Editing a minibinder against a DUF86 domain-containing protein

The target is a DUF86 domain-containing protein from Bacteroidales, or possibly one domain of it. Its sequence is: MESTLKEEILDKFLQLSESISIIEDRCKNIQNVDDFLLSPWGMTVLDACIMRIQVIGETIKAIDDKTQRSFFKDYPQVPWAKVIGLRNIISHEYANIDYEIIWVVITKHLPPLKETVENIIKDLS

The starting binder is an 82-residue minibinder: QERVRLLARERRYLRYVFRRRRAELDDFDVGRELVRRIDPELVAGDPDLARVLRRMLRAARSGDERRFYRALRRFLELLEAQ

The site of interest spans helices and loops around target residues Asn32 to Asp47 and Tyr94 to Glu100, and mixes acidic and hydrophobic side chains. All structures and binding effects here are computed, not measured. Each candidate is made from the incumbent, the best design so far, and compared with it. The first incumbent is the starting binder, which has no reliable placement on the target.

Q: Is R37Y good or bad for predicted binding?

A: Bad. Binder Arg37, in helix 2, trades its positive charge for an aromatic ring. Neither design docks convincingly, so contacts cannot explain the loss.

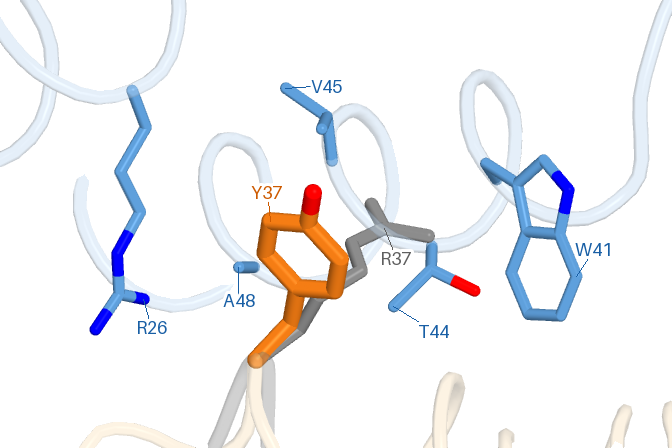
R37Y near target Trp41, Thr44 and Val45, with the old binder overlaid on the new pose, the old side chain gray, the new orange and target residues blue. Here and below, any dashes link polar atoms that lie close in one sampled model; a bond that most other predictions lack is treated as absent in the text.

Q: With E10W, is modelled binding increased, decreased or unchanged?

A: Decreased. A bulky tryptophan replaces the binder's acidic Glu10 in helix 1, and the placement stays uncertain. Simply removing this negative charge appears insufficient.

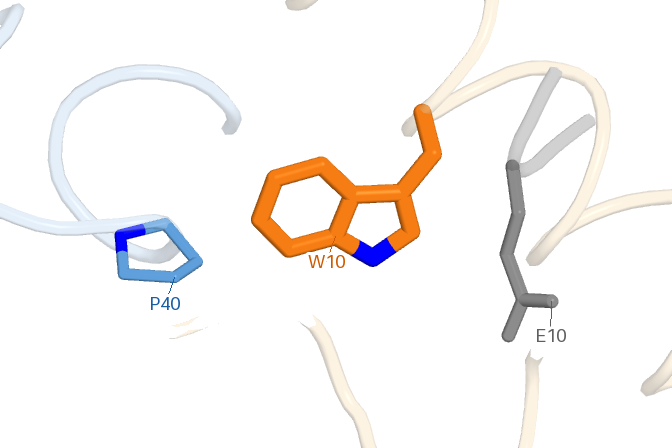
E10W near target Pro40, with the old binder overlaid on the new pose.

Q: True or false: R20M with R37Q strengthens predicted binding.

A: False; it gets weaker. Binder helices 1 and 2 each lose an arginine. Less positive charge may suit an acidic site poorly, but there are no dependable contacts to check, and neither edit is tested alone.

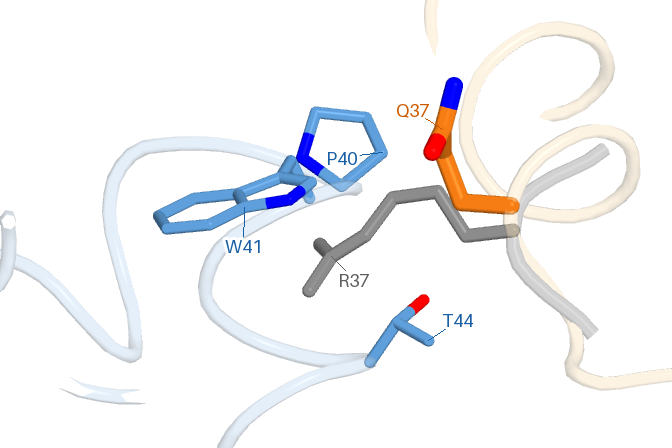
R37Q near target Pro40, Trp41 and Thr44, with the old binder overlaid on the new pose.

Q: Is the candidate with Y16E and D39I predicted to bind better than the incumbent, worse or the same?

A: Worse. The binder swaps a helix 1 aromatic for an acid, and a loop acid for a hydrophobic residue. No clear binding mode emerges, and the two effects cannot be separated.

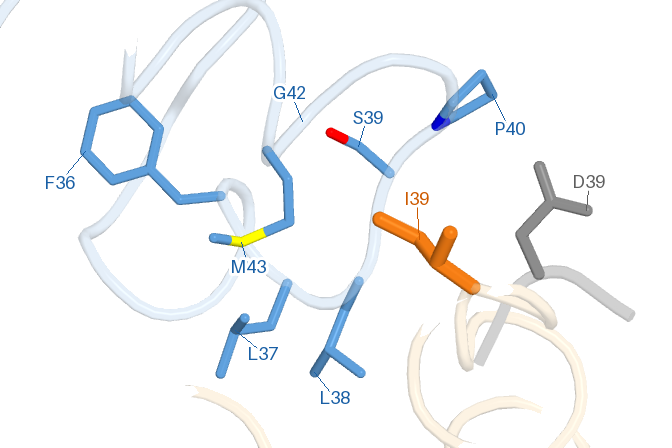
D39I near target Leu38, Ser39 and Pro40.

Q: Should I prioritize R37P when choosing which binders to make?

A: No; predicted binding falls. Proline removes a charge and may distort binder helix 2, though the complex is too uncertain to confirm a cause.

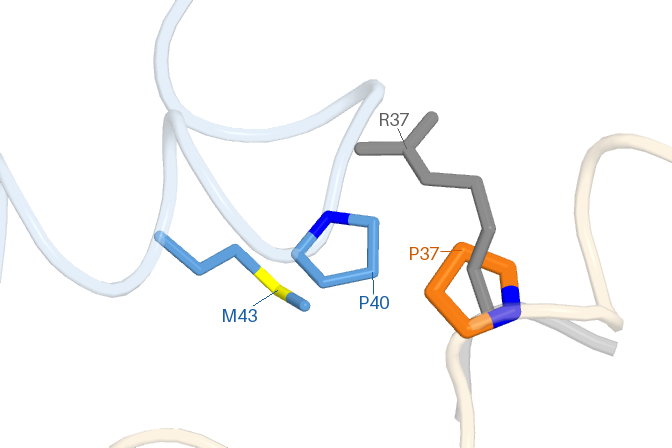
R37P near target Pro40 and Met43, with the old binder overlaid on the new pose.

Q: I'm curious: is L42E expected to hold the target more firmly than the incumbent does?

A: No, less firmly. The binder's loop residue Leu42 becomes acidic, which may be unwelcome near an acidic site. The docking remains unresolved.

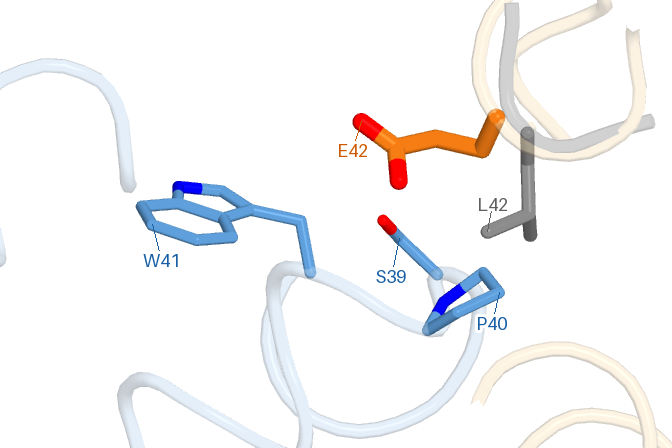
L42E near target Ser39, Pro40 and Trp41, with the old binder overlaid on the new pose.

Q: Good or bad for modelled binding: L34R?

A: Bad. Arginine replaces binder Leu34 in helix 2 without settling the placement. Extra positive charge evidently does not help everywhere.

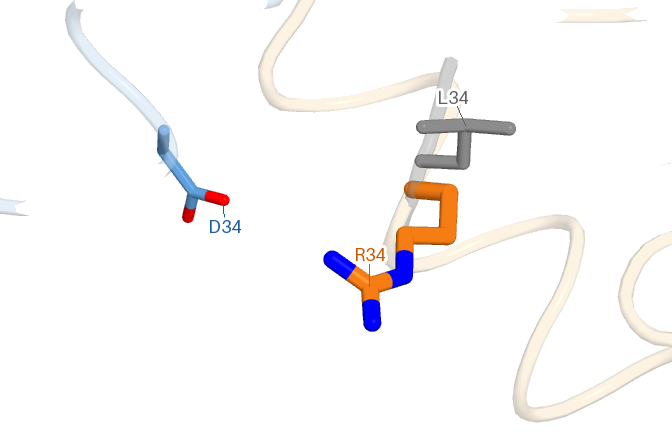
L34R near target Asp34, with the old binder overlaid on the new pose.

Q: Does R37M leave predicted binding increased, decreased or unchanged?

A: Decreased. Methionine keeps a long, flexible side chain in binder helix 2 but lacks the charge. No trustworthy contacts are available, yet every candidate replacing Arg37 has lost ground, suggesting that its charged tip matters.

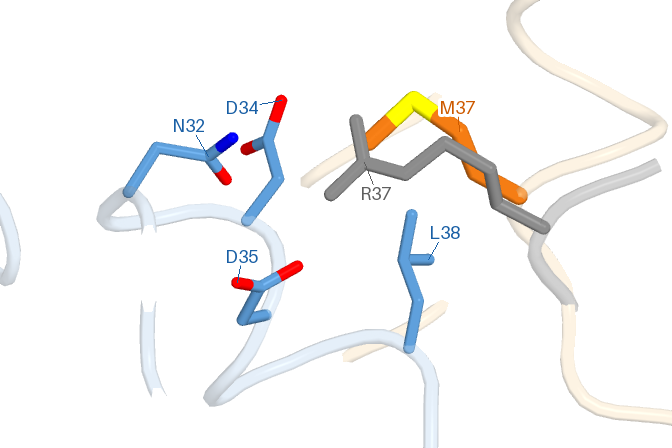
R37M near target Asp34, Asp35 and Leu38.

Q: True or false: E10R strengthens computed binding.

A: True, it improves, and this candidate becomes the incumbent. The previously unsettled binder now takes a defined position, with its Arg10 in helix 1 resting against target Met43. Arginine may supply both a flexible stalk for packing and a charge suited to the acidic surroundings, a combination that glutamate and tryptophan lack.

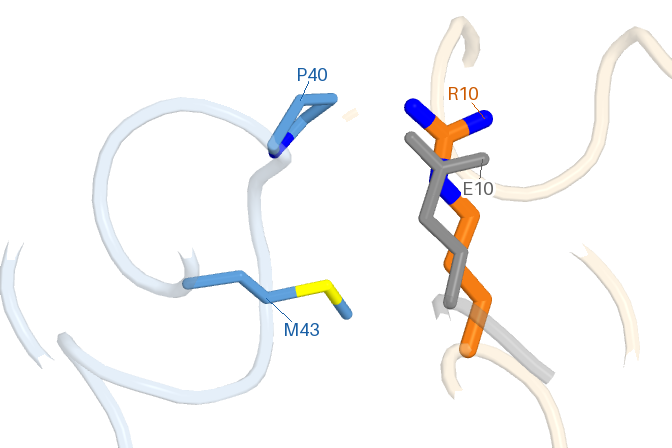
E10R near target Pro40 and Met43.

Q: Can you tell me whether V52A is better, worse or the same for predicted binding?

A: About the same, so the incumbent stays. Neither valine nor alanine at this spot in binder helix 3 keeps in touch with the target.

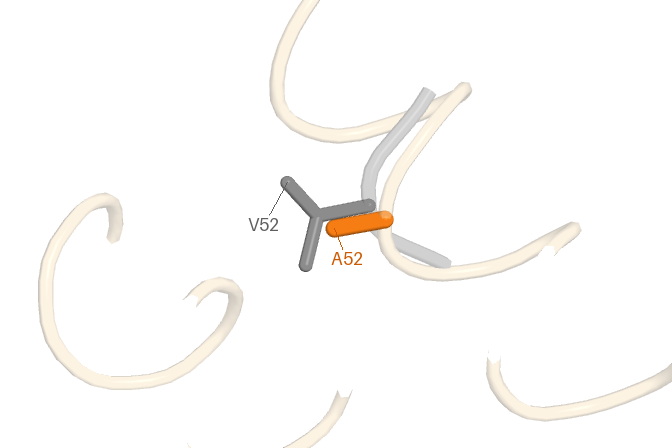
V52A, with no target residue close enough to draw.

Q: Does R20K deserve priority among binders to make?

A: No; modelled binding falls. Binder Arg20 in helix 1 forms salt bridges with target Asp34 and Glu100. Lysine lies against Glu100 and keeps that bridge but loses Asp34. Arginine's broad, forked tip probably spans the two acids better.

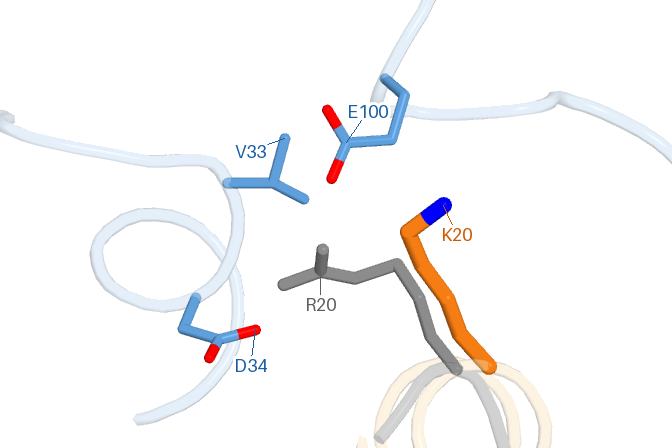
R20K near target Val33, Asp34 and Glu100.

Q: I wonder, do V17Y and D39Y together give a firmer predicted hold on the target?

A: No, a looser one. In the incumbent, Val17 in helix 1 nestles against target Leu37 and Leu38. Binder Asp39, in a loop, touches target Ser39 and Pro40 and shares a backbone hydrogen bond with Leu38. With both tyrosines, the binder no longer docks reliably. Crowding is plausible, but either edit could be responsible.

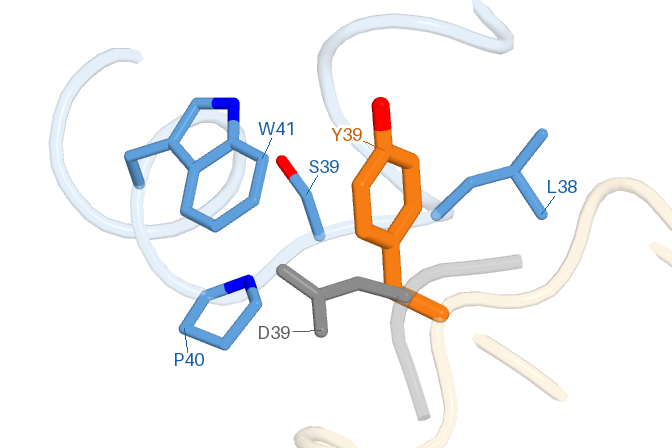
D39Y near target Leu38, Ser39, Pro40 and Trp41.

Q: Is Y16I good or bad for computed binding?

A: Neither, and it is not kept. Binder Tyr16 in helix 1 touches target Leu37 and Tyr99, and hydrogen-bonds to Asp98 and the Glu100 backbone. Isoleucine retains only the Tyr99 contact. The contacts do not explain why this costs so little.

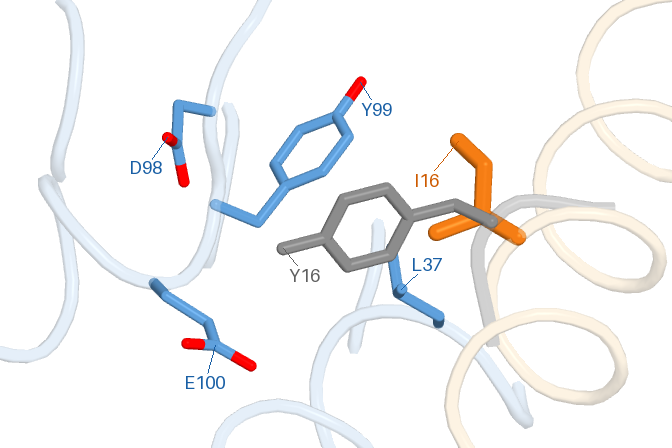
Y16I near target Leu37, Asp98, Tyr99 and Glu100.

Q: How would you classify predicted binding with V17A and L34Y: increased, decreased or unchanged?

A: Increased, and both edits join E10R in the incumbent. In binder helix 1, Ala17 keeps valine's contact with target Leu37 but gives up Leu38. In helix 2, binder Leu34 only grazes target Asp34 and Leu38, whereas Tyr34 presses against both and hydrogen-bonds to the aspartate. Elsewhere, binder Tyr13 gains a hydrogen bond to target Asp47, and binder Arg20 meets target Val33. Tyrosine's ring and hydroxyl seem suited to this mixed patch, but neither edit can be credited alone.

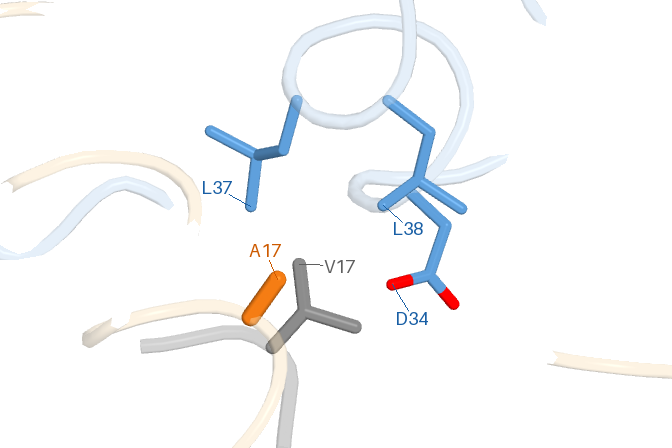
V17A near target Asp34, Leu37 and Leu38.

Q: True or false: L7Q strengthens modelled binding.

A: False; it is essentially unchanged, and the incumbent stands. Binder position 7 in helix 1 makes no lasting target contact as either leucine or glutamine.

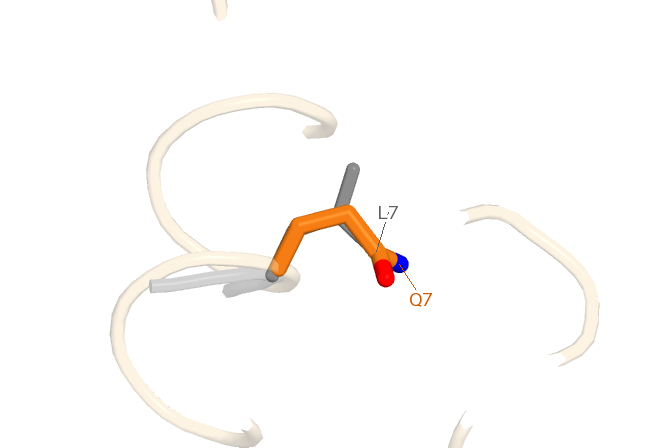
L7Q, with no target residue close enough to draw.

Q: Compared with the incumbent, is L42A expected to bind better, worse or the same?

A: Far better, and the edit is carried forward. Binder Leu42 reaches from its loop to target Leu38, Ser39, Pro40 and Met43. Alanine touches only Pro40, but binder Leu14 now settles against target Leu38 and Met43. The smaller side chain may let helix 1 seat more closely. Glutamate, tried here earlier, is larger and charged, so it would not be expected to offer the same relief.

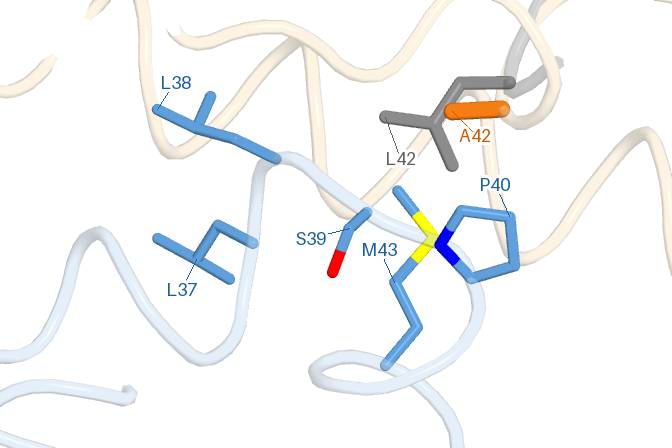
L42A near target Leu38, Ser39, Pro40 and Met43.

Q: Should I put G31A high on my list to make?

A: No; predicted binding falls sharply. Neither glycine nor alanine at this position in binder helix 2 steadily engages the target, and binder Arg9 even gains a contact with target Asp47. The contacts leave the loss unexplained, though the added methyl might disturb the binder's own packing.

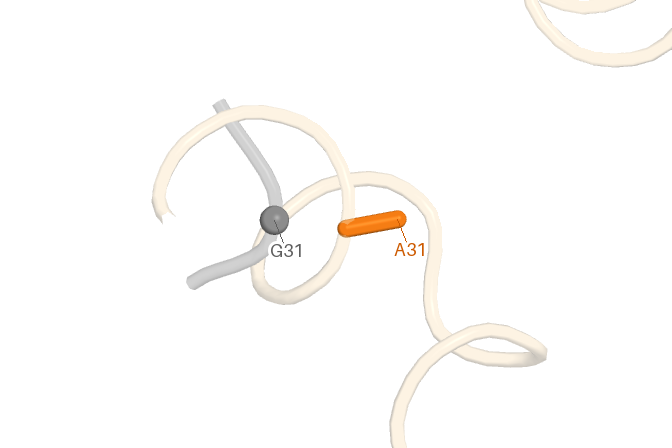
G31A, with no target residue close enough to draw.

Q: I'd appreciate your insight: are R10L and Y34L together predicted to hold the target more firmly?

A: No, far less firmly. In the incumbent, Arg10 lies against target Pro40 and Met43, while binder Tyr34 touches target Leu38 and hydrogen-bonds to Asp34. With leucines at these helix 1 and helix 2 positions, the placement becomes uncertain. Losing the charge, the hydrogen bond or both could be the cause.

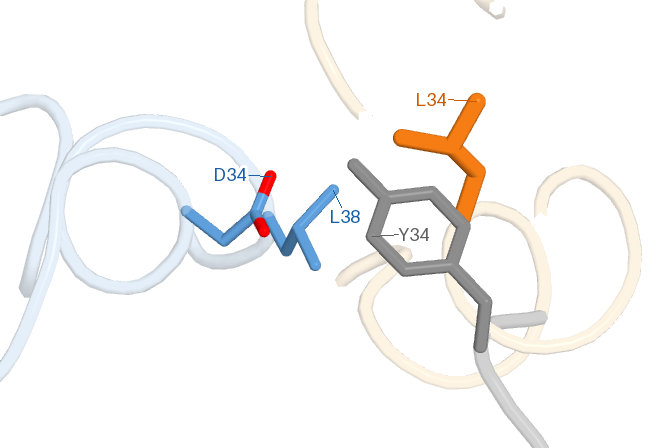
Y34L near target Asp34 and Leu38, with the candidate overlaid on the incumbent's pose.

The best design overall carries E10R, V17A, L34Y and L42A. It has a confidently modelled interface and is predicted to bind far better than the start. Its sequence is: QERVRLLARRRRYLRYAFRRRRAELDDFDVGREYVRRIDPEAVAGDPDLARVLRRMLRAARSGDERRFYRALRRFLELLEAQ

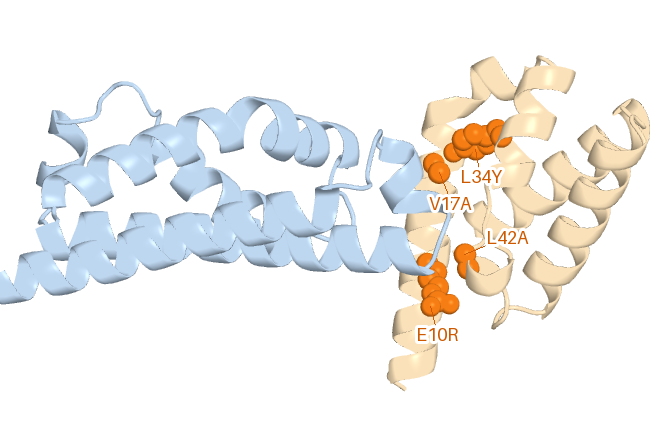
The final complex, with the target pale blue, the binder pale orange and side chains that differ from the start as orange spheres.

The predictions favor a binder that covers the target's hydrophobic patch and meets the surrounding acids with arginines. In binder helix 1, Tyr13, Leu14 and Ala17 together cover target Leu37, Leu38 and Met43, while binder Arg10 rests on target Pro40 and Met43. Salt bridges link binder Arg9 to target Asp47, Arg20 to target Asp34 and Glu100, Arg21 to target Asp34, and Arg37 to target Asp34 and Asp35. Of these bridging residues, only Arg20 and Arg37 are tested by edits.

The predictions also favor tyrosine at binder position 34 paired with alanine at 17, and a small side chain at 42, in the loop where Asp39 bonds to the target backbone. Binder positions 7, 16 and 52 tolerate the single edits tried, without gain. The changes to avoid in the binder are replacing Arg20 or Arg37, swapping Arg10 and Tyr34 together for leucines, putting tyrosines at both 17 and 39, and enlarging Gly31 even to alanine.